# A nanobody against a DjlA domain-containing protein

A tryptophan on one of the target's helices is the landmark of this site, with aliphatic side chains, glutamates and arginines around it and a loop tyrosine further along. The target is the co-chaperone DjlA N-terminal domain-containing protein from Sandaracinus amylolyticus, and the binder is a 118-residue nanobody.

Target sequence: MDFTQLNPQERLALAALVRTMLRLDRSYSSEESERLHAIAEELGDPEAFWEAIERAAQSVTNERELEAVTRGVTRPESRELMLDVLESVAAAEVESSAELKMLADLRALWNMPAPA

Starting nanobody: EVQLVESGGGLVQAGGSLRLSCAASGSIPRIGGSRWYRQAPGKQRELVASITSSGSTDYVDSVKGRFTISRDNAENTLYLQMNSLKPEDTAVYYCWDLILGDDIYIYWGQGTQVTVSS

In silico complex, binder last:
Amino acid sequence: MDFTQLNPQERLALAALVRTMLRLDRSYSSEESERLHAIAEELGDPEAFWEAIERAAQSVTNERELEAVTRGVTRPESRELMLDVLESVAAAEVESSAELKMLADLRALWNMPAPA
Amino acid sequence: EVQLVESGGGLVQAGGSLRLSCAASGSIPRIGGSRWYRQAPGKQRELVASITSSGSTDYVDSVKGRFTISRDNAENTLYLQMNSLKPEDTAVYYCWDLILGDDIYIYWGQGTQVTVSS
Repeated sequence: MDFTQLNPQERLALAALVRTMLRLDRSYSSEESERLHAIAEELGDPEAFWEAIERAAQSVTNERELEAVTRGVTRPESRELMLDVLESVAAAEVESSAELKMLADLRALWNMPAPA
Repeated sequence: EVQLVESGGGLVQAGGSLRLSCAASGSIPRIGGSRWYRQAPGKQRELVASITSSGSTDYVDSVKGRFTISRDNAENTLYLQMNSLKPEDTAVYYCWDLILGDDIYIYWGQGTQVTVSS
């Protein structure tokens, strides 16, 4: 499955989760910005990804709103794609305990097992 | 807060050149990438050129070899050098910046008109 198969609500959720994870790091390097651009390309529709980031910045501005869009992702294949993307974001540099906790909380919310 | 202001547009004859500028104002934490878009009357806005923070560039096929995107990081200014202009290049041109601060934001400029007469 790829990003082009996500519906608009799922794209919004992914964008909001990516933004949230990057806020936890707070140290934006040129490597991190290149990784973000690479992720947009790997997802197969960079323009749709950047539109989703823009929408998320406007409409998902607190923890309650983030939880709502995240709970709205109900398809297992969409949940798997999003976890793969987020793990790729987290793995690109020194992992923080906050990023690892975010991934664990998300797996718990979606009733998904820890990675092998 | 960041504001993007385009300049350098105007009326030019076909075959001519223009250089667009997009100045970012305010205290800019980091620009993670920049783009130029254009929108002709009655058409959807389209990506024209992009430049990443590392300087990697890409262009829509219709402008390759004619347009050059560049950025002056010391001045926080994005440029689009447009050569061999055609009437089909007539549009409002917008700059776009990915800003990496306390959060990730996308900012758009207000646009500058480019008119290419035959």

The structures and the direction of every binding change are computed, and none is confirmed by measurement. Numbering runs sequentially along each chain, without an antibody scheme. Edits are always to the nanobody, and each candidate is made from and compared with the parent, the best design so far.

## CDR1, CDR2 and the target surface around S33

The first candidate is G32N, in CDR1, where the glycine backbone hydrogen-bonds to the target's H37. It is probably a worse binder. The asparagine keeps that bond and rests against target S33, while the nanobody's I104 picks up target I53, so the contacts do not explain the loss.

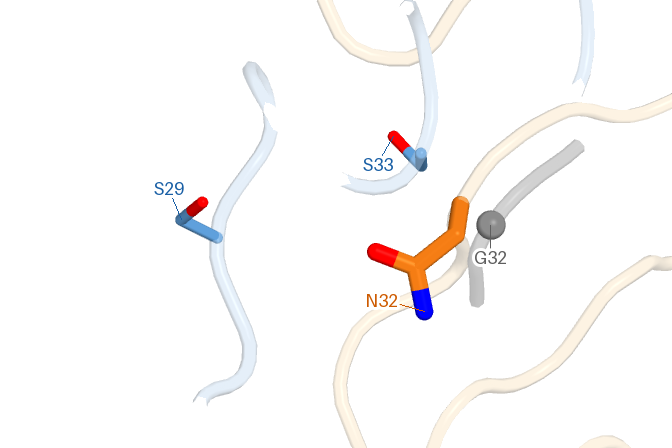
G32N near target S29 and S33, with the old side chain gray, the new one orange and target residues blue. These views use one predicted model apiece and draw its polar contacts as dashes; some don't hold up in repeat predictions, and the text doesn't count them.

R35G/S53K changes a CDR1 arginine salt-bridged to target E47 and a CDR2 serine hydrogen-bonded to target S33. Predicted binding worsens sharply, and the complex cannot be modelled reliably. Losing the charge pair is a plausible cause, but the lysine may contribute too.

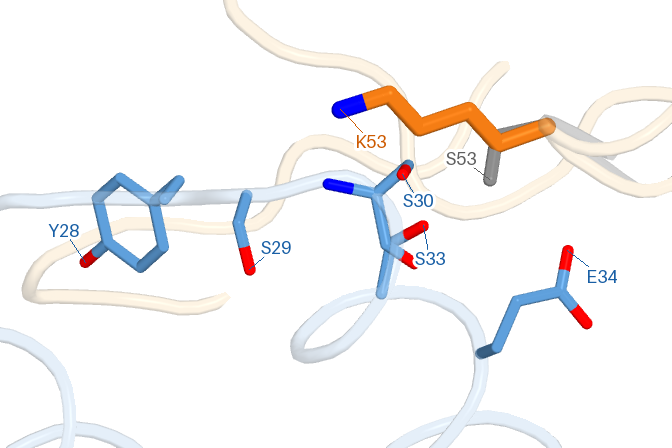
S53K laid onto the parent's pose, near target Y28, S30, S33 and E34.

L100Y enlarges a CDR3 leucine that lies against the target's Y28 and S33. For binding, the edit is predicted to be detrimental. The tyrosine keeps Y28 but trades S33 for E32, and the nanobody's S53 loses its hydrogen bond to S33. A rigid ring may fit this spot poorly.

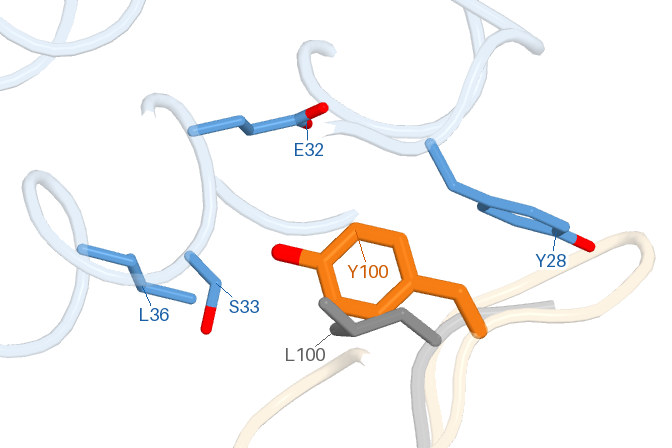
L100Y among target Y28, E32, S33 and L36.

In S54R/G101E, the CDR2 serine being replaced hydrogen-bonds to target E34 through backbone and side chain, and the CDR3 glycine only grazes target Y28. This variant is expected to bind less well. An arginine near a glutamate looks attractive, but no dependable arrangement emerges, and neither edit can be singled out.

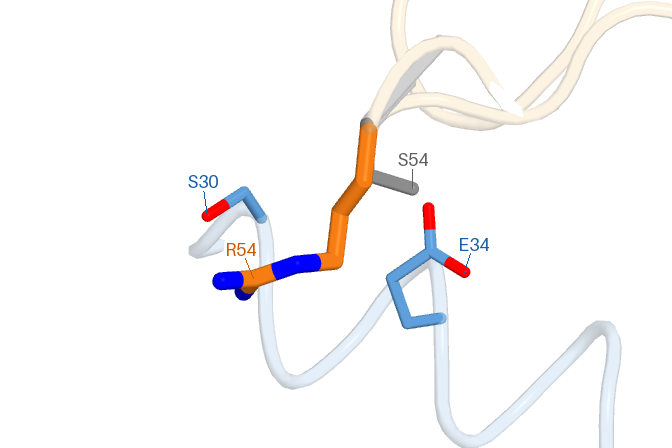
S54R superposed on the parent's pose, beside target S30 and E34.

L98N/D102N alters a CDR3 leucine resting on target H37 and W50, the landmark tryptophan, and an aspartate at the fringe of target R23 and Y28. The pair greatly weakens predicted affinity, leaving the binding geometry uncertain. A polar amide is probably a poor partner for the tryptophan, although the lost negative charge could also matter.

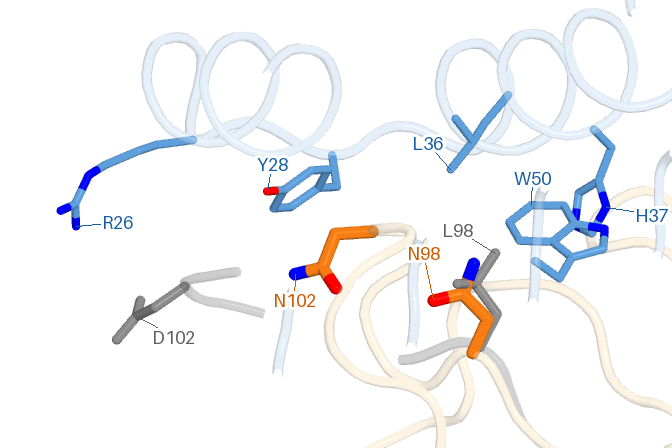
L98N and D102N on the parent's pose, with target R26, Y28, H37 and W50.

S53T adds a methyl group to the serine that hydrogen-bonds to target S33. The modelled interaction is essentially unaffected, and the parent stays. The threonine only brushes the target's S30, S33 and E34, which suggests that the serine's bond is worth little.

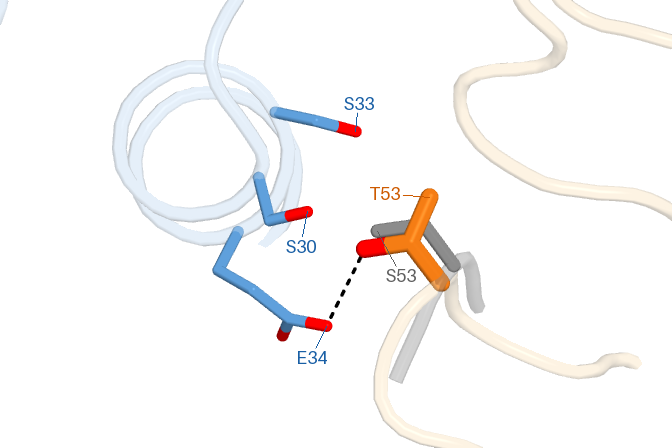
S53T beside target S30, S33 and E34.

Next door, S54Y replaces the serine bonded to target E34. The prediction is a worse binder. The ring lies against target S30 and E34 and bonds to the E31 backbone, but the hydrogen bonds to E34 go, as does the nanobody's S53 bond to S33. The bulk may disturb how CDR2 sits.

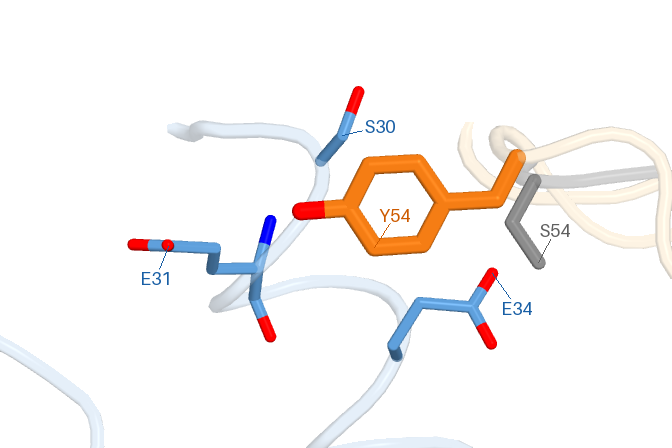
S54Y with target S30, E31 and E34.

## CDR3 and its neighbours, from target W50 to R23

G32Y/D103W puts aromatics in place of the glycine bonded to target H37 and a CDR3 aspartate salt-bridged to target R19 and R23. Computed binding worsens. Y32 bonds to the target's E32, S33 and H37 and touches L36, while W103 lies across R19, T20 and R23. The added packing apparently fails to pay for the bulk or the lost charge, but the edits cannot be separated.

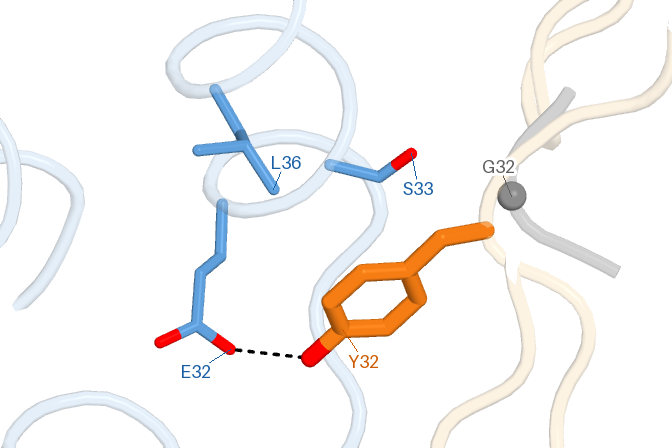
G32Y near target E32, S33 and L36.

W96F/D102Y changes the CDR3 tryptophan packed against target W50 and the aspartate skimming target R23 and Y28. The predicted effect on binding is detrimental. F96 touches target H37 and W50, and Y102 engages R23, R26 and Y28, but the nanobody shifts. Its R35 and Y37 release target E47, which pairs with its R45 instead, and G32 loses its bond to H37. The new contacts seem to come at the expense of better ones.

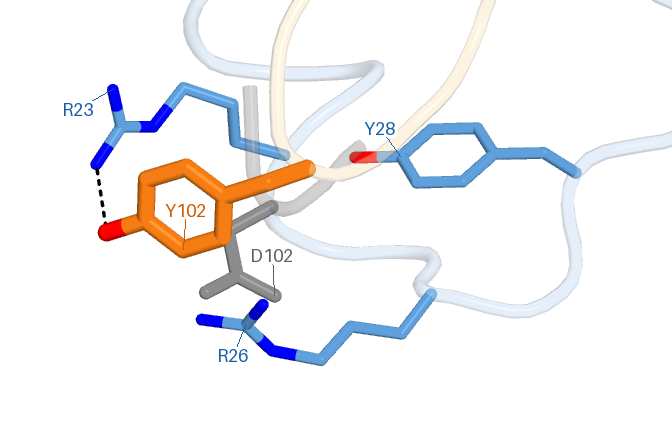
D102Y with target R23, R26 and Y28.

G101N/I106L edits the glycine at the edge of target Y28 and a CDR3 isoleucine seated on target W50, I53 and E54. This variant is predicted to bind far worse and has no well-defined placement. Either the isoleucine's branching or the glycine's backbone freedom could be what is missed.

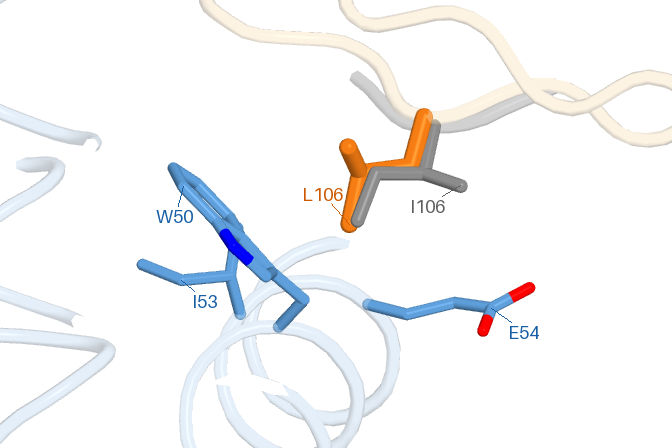
I106L against target W50, I53 and E54.

L98R changes only the leucine lying on target H37 and W50. It severely weakens computed affinity, and there is no trustworthy pose to inspect. Together with the candidate containing L98N, this suggests that the position needs a compact, nonpolar side chain.

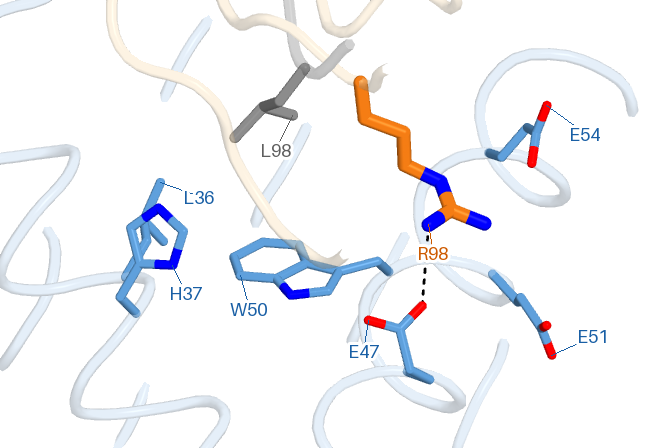
L98R among target L36, H37, E47, W50 and E54.

G32D/D103T returns to the glycine bonded to target H37 and the aspartate paired with target R19 and R23. The modelled interaction benefits, and this candidate becomes the parent. D32 hydrogen-bonds to target S33 and H37, while T103 nestles against R19 and R23 and bonds to the R19 backbone.

Elsewhere, the nanobody's D102 now salt-bridges R23 and its I104 reaches target I53, although T52 and S54 give up side-chain bonds to target E34. CDR3 may be seating better at some cost to CDR2, but this candidate alone cannot say which edit is responsible.

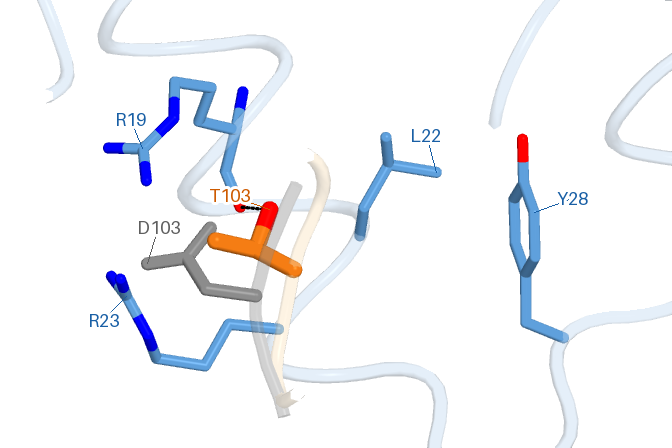
D103T with target R19, L22, R23 and Y28.

On the new parent, D102W replaces the aspartate now paired with target R23. It is probably a much worse binder, and its position on the target is unresolved. The likely cost is the salt bridge, perhaps compounded by the size of the indole. The earlier candidates that removed this aspartate also lost ground, though each carried another edit.

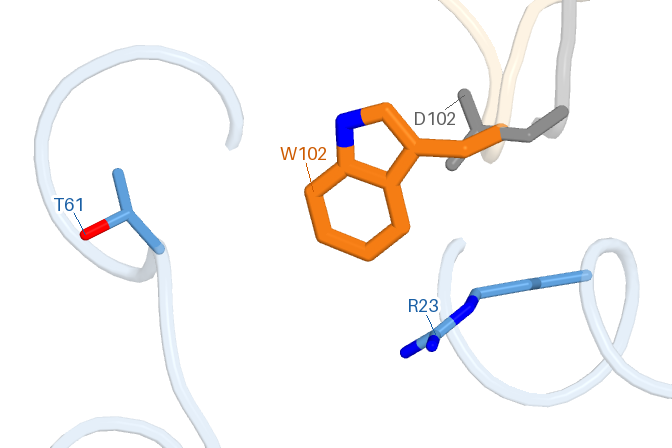
D102W near target R23 and T61.

R35I/L98Y replaces the arginine paired with target E47 and the leucine on target W50. Predicted binding falls steeply, with no reliable geometry to read. A broken charge pair and crowding at the tryptophan are both reasonable explanations, and both fit the earlier edits at these positions.

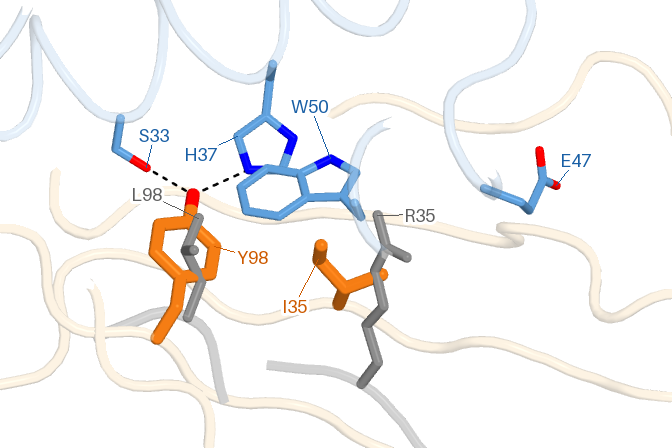
R35I and L98Y with target S33, H37, E47 and W50.

T103D restores the original aspartate, removing the threonine that touches target R19 and R23 and bonds to the R19 backbone. For binding, the reversal is computed to be strongly detrimental. Position 103 regains its salt bridges, but the nanobody's D102 loses R23, I104 loses its backbone bond to R19, and D32 now bonds to H37 through its backbone instead of its side chain.

This isolates the threonine: with D32 present, it is much preferred, probably because it lets its neighbours engage. Whether D32 itself helps is not established.

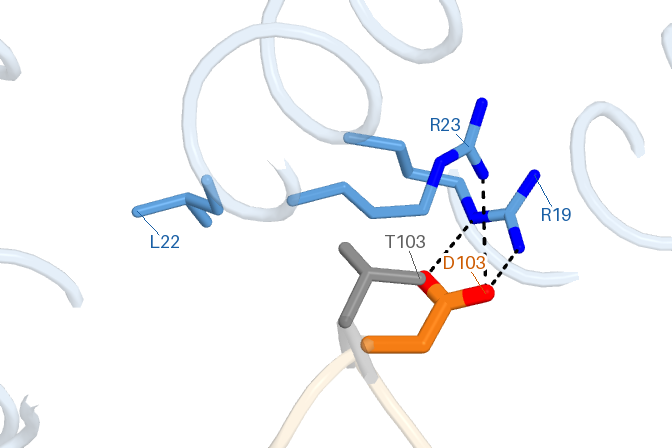
T103D beside target R19, L22 and R23.

## The target surface around L22 and Y28

T103W/I104E changes that same threonine on target R19 and R23, along with the adjacent isoleucine, which contacts target L22, L36 and I53 and bonds to R19 through its backbone. This variant is expected to bind far more weakly, and no convincing complex is found. A carboxylate would be costly to bury among those hydrocarbon side chains, though losing the threonine may hurt as well.

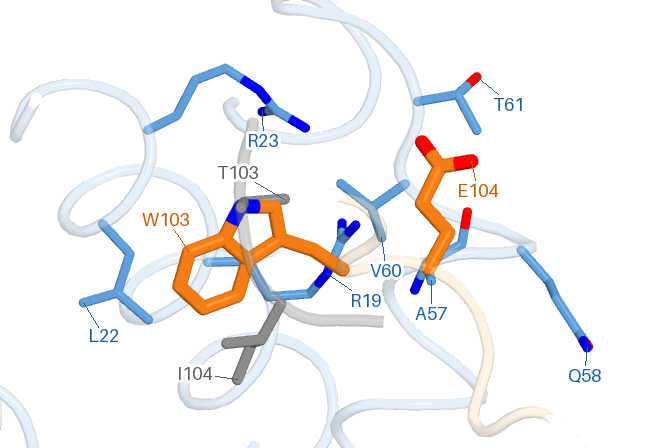
T103W and I104E overlaid on the parent's pose, with target residues including R19, L22, R23 and A57.

L100M swaps the leucine against target Y28 for an unbranched side chain of similar size. It improves predicted affinity and is carried forward. The methionine still lies on Y28, and the nanobody's R30 now packs there too. A flexible thioether may follow the ring more closely than leucine or the tyrosine tried earlier, leaving room for R30.

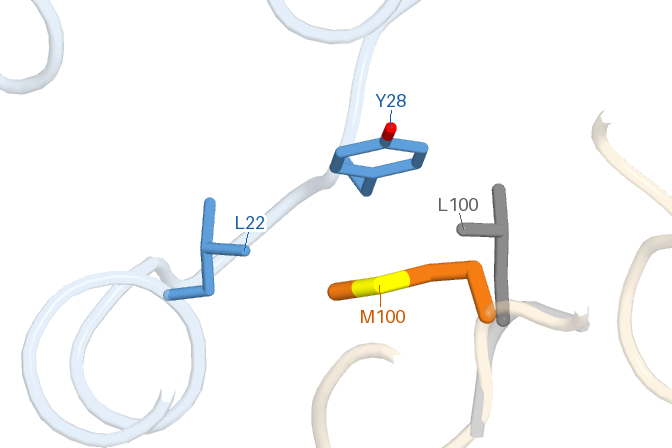
L100M with target L22 and Y28.

I104K puts a lysine where the isoleucine meets target L22, L36 and I53. The predicted interaction suffers badly, and the nanobody cannot be placed with confidence. Since the candidate with glutamate here also fared poorly, the simplest reading is that this patch resists charge of either sign.

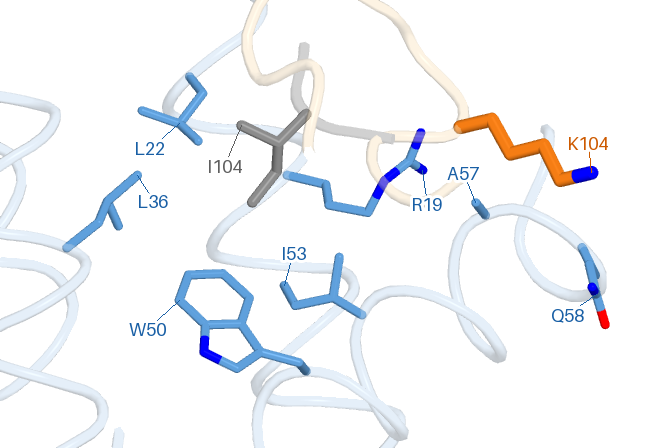
I104K laid onto the parent's pose, among target R19, L22, L36, W50 and I53.

## The whole interface

The best design is G32D/L100M/D103T. It is predicted to bind far better than the starting nanobody, with moderate confidence in the modelled interface.

Final sequence: EVQLVESGGGLVQAGGSLRLSCAASGSIPRIDGSRWYRQAPGKQRELVASITSSGSTDYVDSVKGRFTISRDNAENTLYLQMNSLKPEDTAVYYCWDLIMGDTIYIYWGQGTQVTVSS

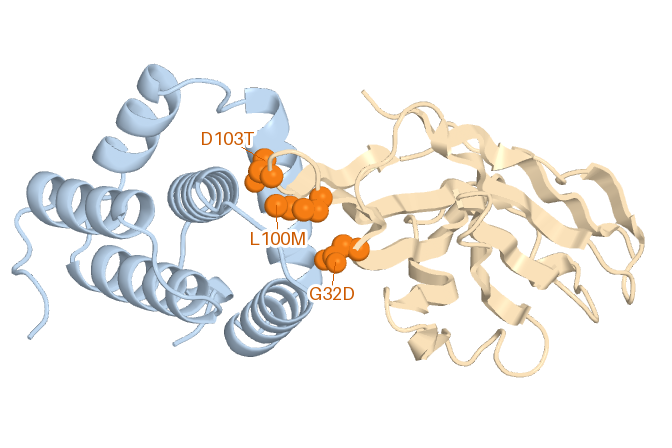
The final complex, with the target pale blue, the nanobody pale orange and the side chains that differ from the start as orange spheres.

The predictions favor a binder with a closely fitted, nonpolar CDR3 core. The nanobody's W96, L98 and I106 gather on target W50, I104 covers target L22, L36 and I53, and a flexible M100 lies against target Y28.

Around that core they favor well-placed polar groups. The nanobody's R35 and Y37 hold target E47, W108 bonds to E54, and D32 bonds to Y28, S33 and H37, though their separate contributions are untested. At the target's R19 and R23, the preferred arrangement is an aspartate at binder position 102 beside a small, neutral threonine at 103. In CDR2, position 53 accepts serine or threonine.

The predictions argue against charge at binder positions 98 and 104, against large aromatics at 54, 100 and 102, and, less certainly, against removing R35. They also discourage adding a salt bridge or extra packing at one position when it costs the neighbouring residues their contacts.